Scientist: How does a small protein grip a helical surface where leucines and a tryptophan lie among charged side chains? It has to cover the greasy parts without stranding a charge away from water. That is the problem posed by this site on RNA polymerase subunit sigma-70 from Actinomycetes.

The target sequence is: MESEKVLTAPELTALYDEYKAALLDIELAETLRESGNKDAATWEANSEQRMADAVSDIDALEINAFLASTMIADRYAIIGRLRSQERPVPWSKIGEILGMSKQAAQQWYGTYNLRPRTQNPTRHE

The starting minibinder, 82 residues long, is: MSDAEFGLADLNIVREMIKKSNRPPLVKKMALVRTDAKIEATERGSLNYKEDYLRVLRRKAKENGIDPLILEVSERFFLRNS

This is the structural model for those sequences.
Amino acid sequence: MESEKVLTAPELTALYDEYKAALLDIELAETLRESGNKDAATWEANSEQRMADAVSDIDALEINAFLASTMIADRYAIIGRLRSQERPVPWSKIGEILGMSKQAAQQWYGTYNLRPRTQNPTRHE
Amino acid sequence: MSDAEFGLADLNIVREMIKKSNRPPLVKKMALVRTDAKIEATERGSLNYKEDYLRVLRRKAKENGIDPLILEVSERFFLRNS
């Protein structure tokens, strides 16, 4: 993703929200045109401009992947705290919360730091 | 990240951005209806955010004279993408 500066997570969220709004406006424009709605031309012109302003599909995917990775990093940290308690929460309970077996939860946690990090798409070296 | 994960401060910022935008009045009206529905559902804070949002969206859309077809597309899009 091209950017002159590193964008914060809130700024990336705003870009992603604009991308989603553009997809909605396109669908609205199409539906209004098909129904013969008198405002179809107005909505069509808006959707064209909104798509011109929105990030690309590939940029949207990069933003989505990064934002999702921040929530997953929080998941890892929470599990670490639960396992570091004086009486650790059992892996069977953690697996239940995550919708996986205790073995899968242990493996997921133990291999998390071996996986490539999803980088902020506006951060370049 | 879903719309339910936005805080009220972020939603109020979005609301102001919509008001200041140069989008057509009809487009802004519907965007404000959606944003205001998110604000109300967030303030309610129930465990059923998605259901609360849609209930509020339908009410505010009716109050603002939003074309039922526009509402239907907006609801369908939300359910597909949330």
């Amino acid at each position: 993703m091209e950017s002159e500066k590193v964008l914060t997570a809130p700024e990336l969220t705003a870009l992603y929200d604009e991308y989603k709004a553009a997809l909605l406006d396109i669908e609205l424009a199409e539906t209004l045109r098909e129904s013969g709605n008198k405002d179809a031309a107005t909505w069509e012109a808006n959707s064209e401009q909104r798509m011109a302003d929105a990030v690309s599909d590939i940029d949207a995917l990069e933003i989505n992947a990064f934002l999702a990775s921040t929530m997953i990093a929080d998941r890892y940290a929470i599990i670490g705290r639960l396992r570091s308690q004086e009486r650790p929460v059992p892996w069977s309970k953690i697996g239940e919360i995550l919708g996986m077996s205790k073995q899968a939860a242990q493996q997921w946690y133990g291999t998390y730091n071996l996986r490539p990090r999803t980088q902020n798409p506006t951060r370049h070296e | 990240m879903s719309d339910a994960e936005f805080g009220l401060a972020d939603l109020n910022i979005v609301r102001e951005m919509i008001k200041k935008s140069n989008r057509p009045p009809l487009v802004k009206k519907m965007a404000l209806v959606r944003t205001d529905a998110k604000i109300e559902a967030t303030e309610r804070g129930s465990l059923n955010y998605k259901e609360d949002y849609l209930r509020v969206l339908r009410r505010k859309a009716k109050e603002n004279g939003i074309d039922p077809l526009i509402l239907e597309v907006s609801e369908r899009f939300f359910l597909r993408n949330s």

Colleague: Structures and outcomes here are all computed, so any statement about binding describes a predicted interface, untested by experiment. Each trial alters the current lead and is judged against it, and only changes bringing a predicted gain carry forward.

Scientist: The first trial combines D67E, L69Y and S74F. Binder loop residue Asp67 hydrogen-bonds to target Asn37, while in helix 4, Leu69 rests on target Thr31 and Ser74 grazes target Leu24. What happens?

Colleague: Predicted affinity falls sharply, and the binder has no reliable placement. The aromatic rings may crowd the interface, but no single change can be blamed.

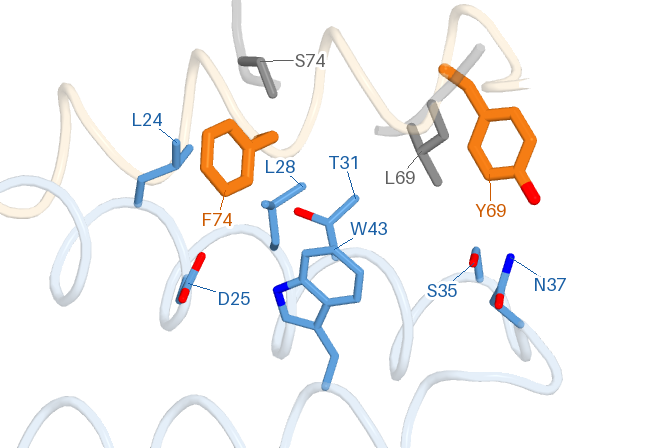
L69Y and S74F overlaid on the earlier pose near target Leu24, Thr31 and Asn37, with old side chains gray, new ones orange and target residues blue. Throughout, dashed lines are the polar contacts of just the one model drawn; a bond that most other predictions lack is treated as absent in the text.

Scientist: What about I70W? Ile70, in helix 4, nestles against target Leu28, Leu32 and Trp43.

Colleague: It is strongly disfavored by the calculation, which yields no trustworthy complex. Tryptophan is hydrophobic too, but probably too bulky for the space isoleucine fills.

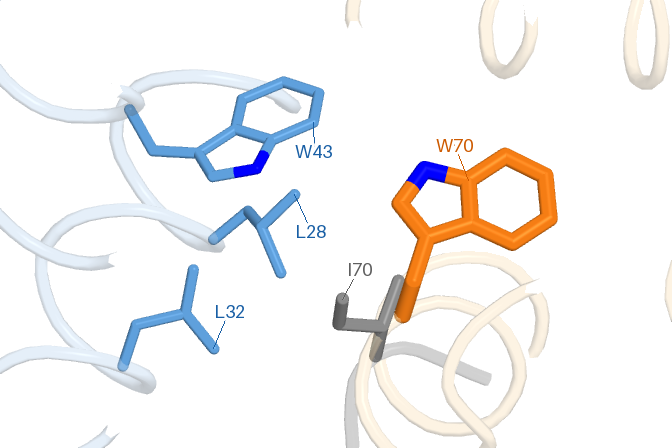
I70W beside target Leu28, Leu32 and Trp43.

Scientist: Binder Arg23, in a loop, lies against target Arg50 despite their like charges. How does R23F fare?

Colleague: It brings a large predicted loss and leaves the binding mode uncertain. Removing the repulsion might have been expected to help, so the contacts don't explain this.

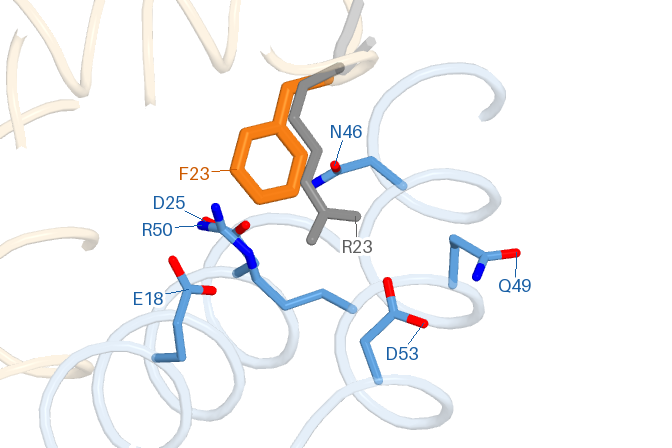
R23F overlaid on the earlier pose near target Asn46, Arg50 and Asp53.

Scientist: And R23N, putting a small polar residue where that arginine meets target Arg50?

Colleague: Predicted affinity falls. Asn23 only brushes target Asn46, and is perhaps too short to replace the packing against Arg50.

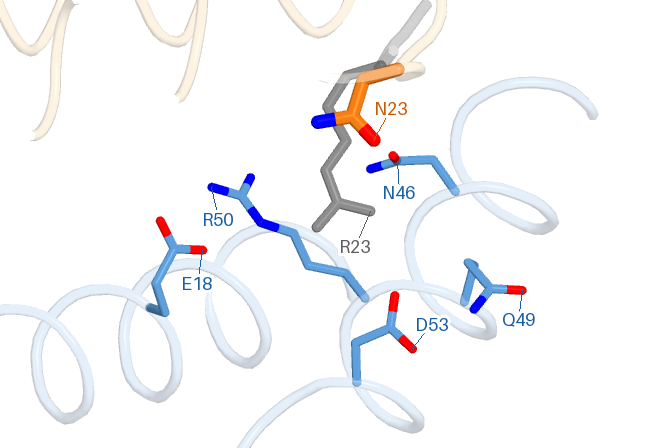
R23N with target Glu18, Asn46 and Arg50.

Scientist: In helix 4, Val73 sits against target Glu27, Leu28 and Thr31. What does V73M do?

Colleague: It is predicted to be very damaging, with no dependable bound arrangement. A compact, branched side chain may fit between these helices where a longer one cannot.

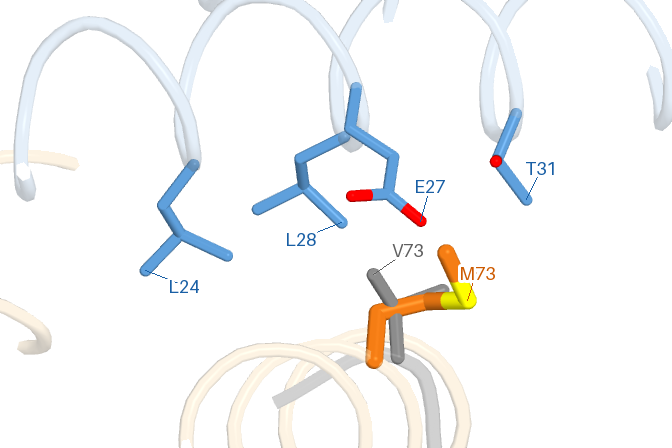
V73M among target Glu27, Leu28 and Thr31.

Scientist: Take R23G, V27F and F77M together. Arg23 touches target Arg50, Val27 in helix 2 meets target Trp43 and Asn46, and Phe77 in helix 4 covers target Lys20, Leu23 and Leu24.

Colleague: The predicted loss is large, and the binder's position is unresolved. A looser loop, crowding near Trp43 or the missing ring at 77 could each contribute.

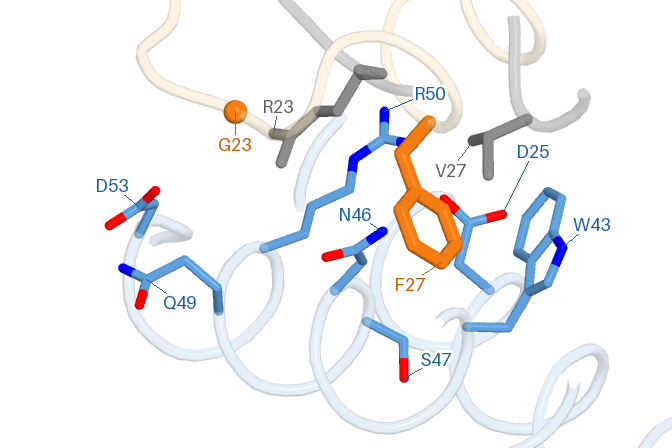
V27F and R23G near target Trp43, Asn46 and Arg50.

Scientist: Asn81, at the end of helix 4, leans on target Lys20. What comes of N81K?

Colleague: Predicted affinity drops steeply, and no convincing complex emerges. Repulsion between neighboring lysines is a plausible cause.

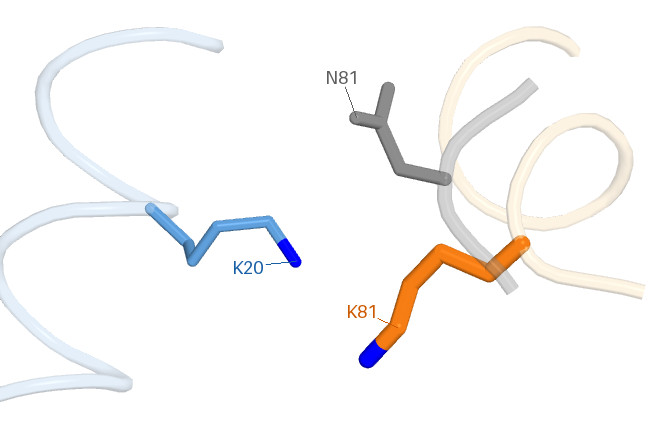
N81K next to target Lys20.

Scientist: How about E5I, P24L and S74R? Glu5 in helix 1 has no stable target contact, loop residue Pro24 rests on target Thr42, and Ser74 skims target Leu24.

Colleague: The set is heavily disfavored by the calculation and gives no reliable geometry. Losing proline might loosen the loop, or arginine might suit the leucine surface poorly, but their effects cannot be separated.

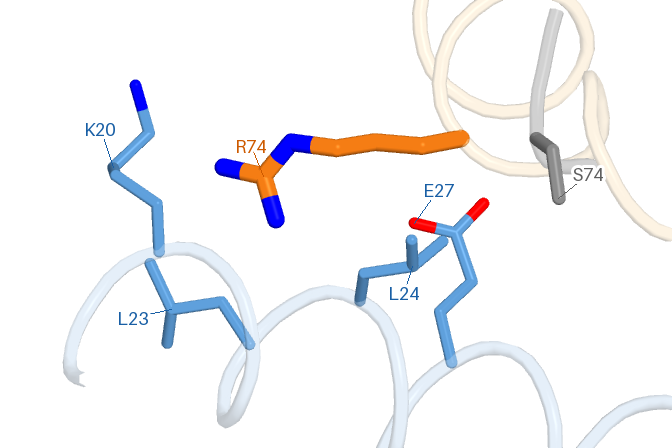
S74R overlaid on the earlier pose near target Lys20, Leu24 and Glu27.

Scientist: Then D67N alone, at the aspartate that hydrogen-bonds to target Asn37?

Colleague: That is a large predicted loss, again without a settled placement. Asparagine has nearly the same shape, so the carboxylate's charge or hydrogen bonding may matter. The starting design remains the current lead.

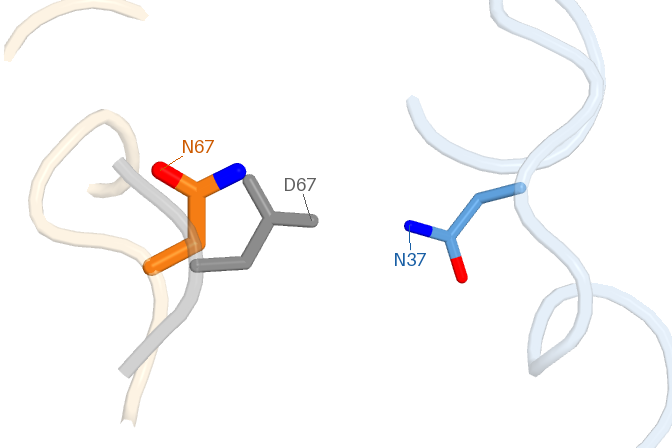
D67N overlaid on the earlier pose beside target Asn37.

Scientist: L69E puts a charge where helix 4's leucine touches target Thr31. What follows?

Colleague: Predicted affinity rises, and this becomes the current lead. Glu69 lies against target Leu32 and hydrogen-bonds to target Ser35 and Asn37. It seems suited to the rim of the hydrophobic patch, where its carbon chain can pack while its tip reaches polar partners.

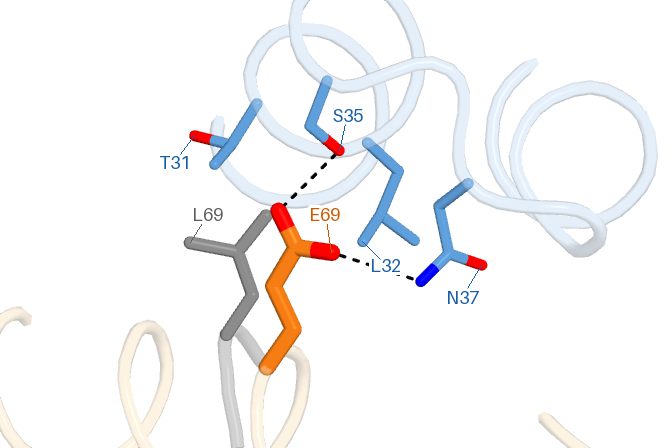
L69E with target Thr31, Leu32, Ser35 and Asn37.

Scientist: Ile18, in helix 1, has no lasting contact with the target. Does I18V matter?

Colleague: It is predicted to be tolerated, with no real change, so it isn't kept. Val18 also lacks a steady contact. Elsewhere, binder Lys38 gains a salt bridge to target Asp17, without evident benefit.

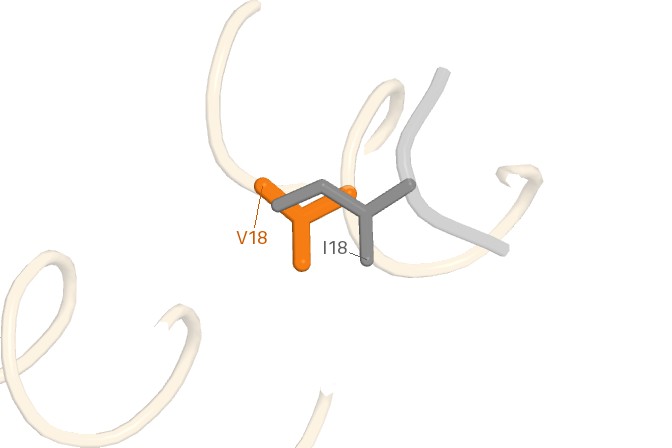
I18V, with no target residue close enough to be drawn.

Scientist: Its neighbor Met17 touches target Ala14. What about M17L?

Colleague: Predicted affinity holds level, and methionine stays. Leu17 makes no persistent contact, suggesting that this touch on Ala14 contributes little.

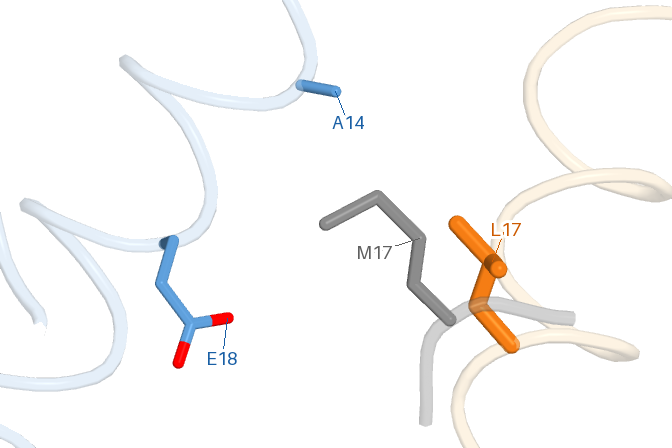
M17L near target Ala14 and Glu18.

Scientist: Also in helix 1, Asp10 just reaches target Pro10 and Thr13. What does reversing its charge with D10R do?

Colleague: It is favored by the calculation and joins L69E in the current lead. Arg10 lies along target Pro10, Thr13 and Asp17, forming a salt bridge with the aspartate. Binder Ala9 now meets target Pro10, and binder Ile13 meets target Glu11 and Ala14, although Arg23 loses a salt bridge to target Asp53. The long, positive side chain probably helps seat helix 1 on this acidic stretch.

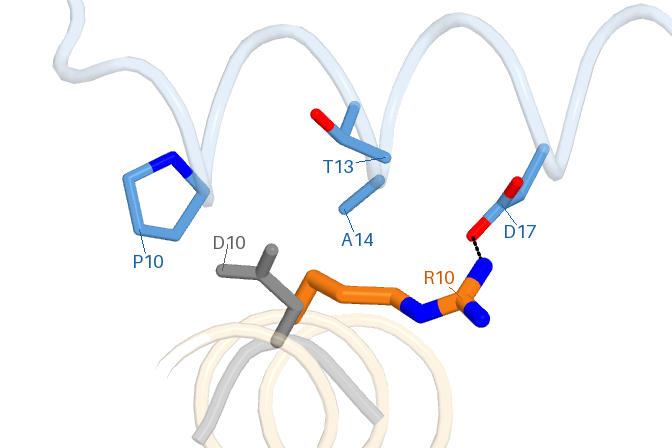
D10R with target Pro10, Thr13 and Asp17.

Scientist: In helix 2, Val27 contacts target Trp43 and Asn46. How is V27Y received?

Colleague: Predicted affinity falls a long way. Tyr27 keeps both contacts and hydrogen-bonds to target Asp25, while binder Arg23 and Arg34 gain salt bridges to target Asp53 and Asp25, respectively. However, binder Arg10 and Val14 stop packing against target Asp17, Arg23 loses its bridge to target Glu18, and Arg34 nears the like-charged target Arg50. The ring may shift the whole binder, costing more than the new bonds repay.

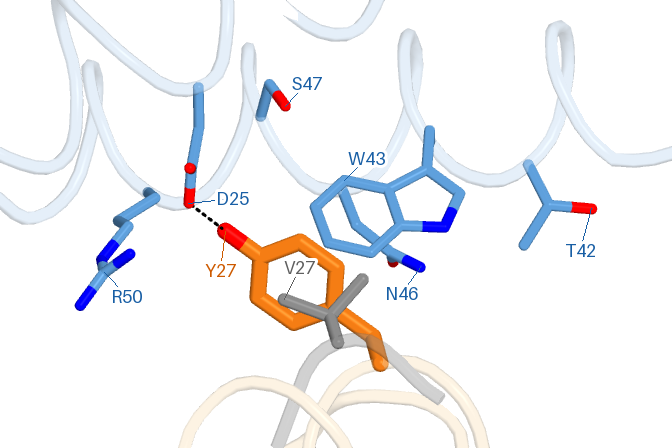
V27Y among target Asp25, Trp43 and Asn46.

Scientist: And S74T? In the current lead, Ser74 lightly brushes target Leu24 and Leu28.

Colleague: There is neither a predicted gain nor a loss, so serine remains. Thr74 brushes the same leucines, its extra methyl apparently adding little.

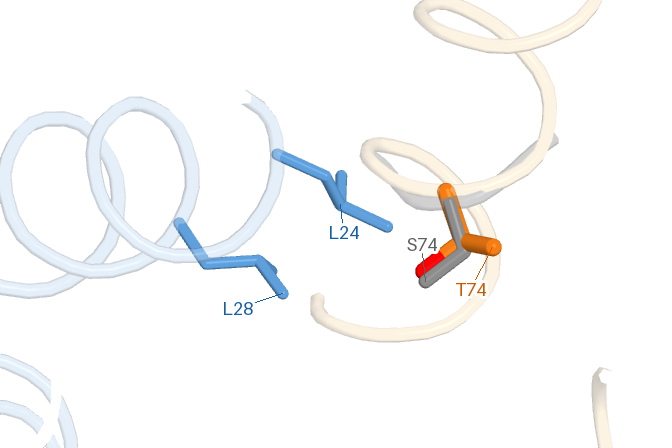
S74T beside target Leu24 and Leu28.

Scientist: Val14, in helix 1, sits on target Ala14 and Asp17. What happens with V14S?

Colleague: The calculation strongly disfavors it. Ser14 scarcely reaches Ala14, and binder Arg10, Arg34 and Ile70 lose packing against target Asp17, Leu24 and Leu28, respectively. Arg34 also approaches target Arg50, and new contacts from binder Glu69 and Phe77 don't compensate. Valine's nonpolar bulk likely helps hold the wider interface in register.

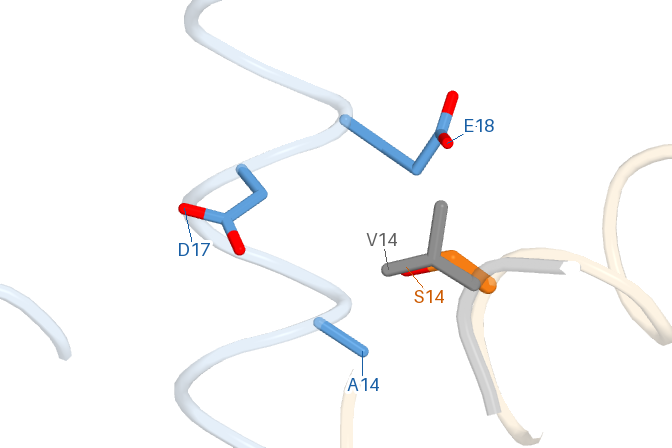
V14S near target Ala14, Asp17 and Glu18.

Scientist: Consider G7S, R15K and I18V, all in helix 1. Gly7 and Arg15 have no consistent target contact, and Ile18 now grazes target Glu18.

Colleague: Together they are predicted to be advantageous, and all enter the current lead. Ser7 and Lys15 still lack steady contacts, Val18 grazes Glu18, and Arg10 loses packing on target Asp17 while keeping its salt bridge. The contacts don't explain the gain. Replacing glycine might steady the helix, but no variant isolates that.

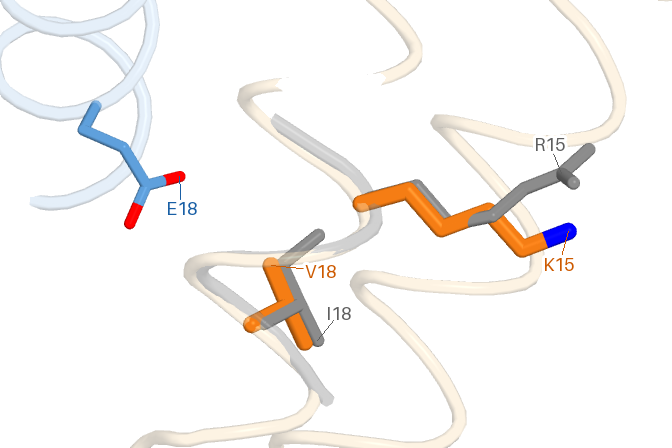
I18V and R15K with target Glu18.

Scientist: Binder Arg23 now forms a salt bridge with target Glu18 while lying against target Arg50. What does R23I give?

Colleague: Predicted affinity is about unchanged, and arginine is retained. Ile23 only skims target Asn46 and Arg50, and binder Arg34 moves near Arg50. Lost attraction and relieved repulsion may cancel. The earlier losses here arose in the starting design, so either the side chain or the altered background could explain the difference.

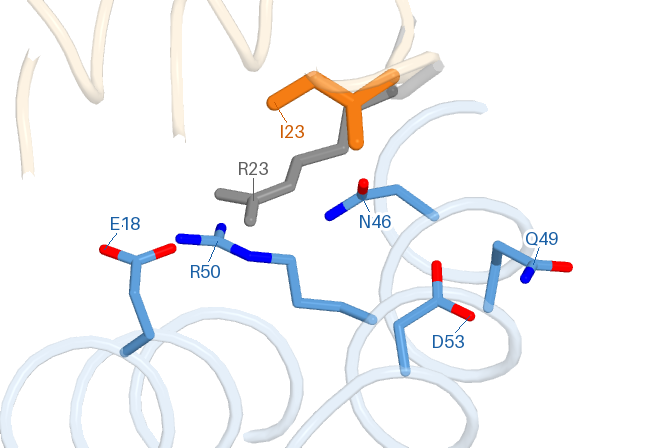
R23I near target Glu18, Asn46 and Arg50.

Scientist: What of N81H, where the binder's asparagine rests on target Lys20?

Colleague: It is predicted to be neutral and isn't adopted. His81 makes only glancing contact with Lys20. Being mostly uncharged, histidine may escape the repulsion suspected for lysine.

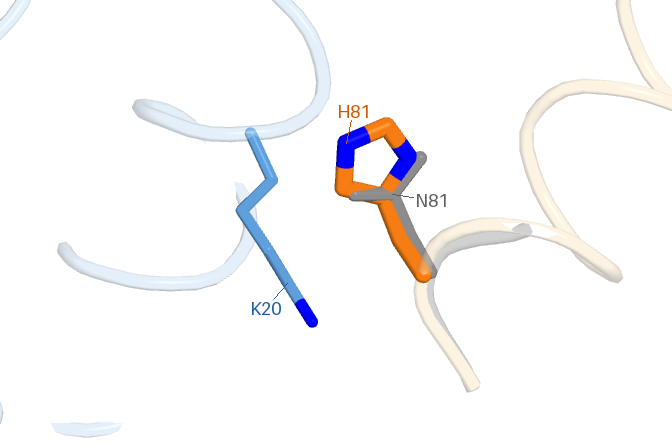
N81H beside target Lys20.

Scientist: Which design comes out best overall?

Colleague: The one carrying G7S, D10R, R15K, I18V and L69E, with a large predicted gain over the start and a confidently modelled interface.

Its sequence is: MSDAEFSLARLNIVKEMVKKSNRPPLVKKMALVRTDAKIEATERGSLNYKEDYLRVLRRKAKENGIDPEILEVSERFFLRNS

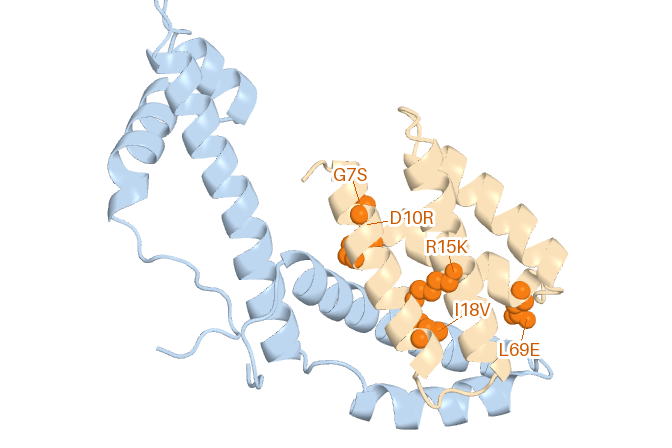
The final complex, with the target pale blue, the binder pale orange and side chains that differ from the start as orange spheres.

Scientist: So what does this target want from a binder?

Colleague: The predictions favor compact hydrophobic side chains at the center: binder Val27, Ile70 and Val73 against the surface formed by target Leu28, Leu32 and Trp43. Binder Met30 also covers Trp43, and Phe77 covers target Leu23 and Leu24, though neither is tested alone. On helix 1, they favor nonpolar Val14 against target Ala14 and Asp17.

Around that center, they favor charged residues with suitable partners: Arg10 pairing with target Asp17, Asp67 bonding to target Asn37, and Glu69 reaching target Ser35 and Asn37. Binder Arg80 also pairs with target Glu27 in the model. Conservative changes at binder positions 17, 18 and 74 appear tolerated.

The predictions argue against aromatic bulk at binder positions 23, 27 and 70, methionine at 73, serine at 14, asparagine at 23 or 67, and lysine at 81 facing target Lys20, although most of those results come from the starting design. Overall, they favor adding polar partnerships at the edges while preserving the close packing between them.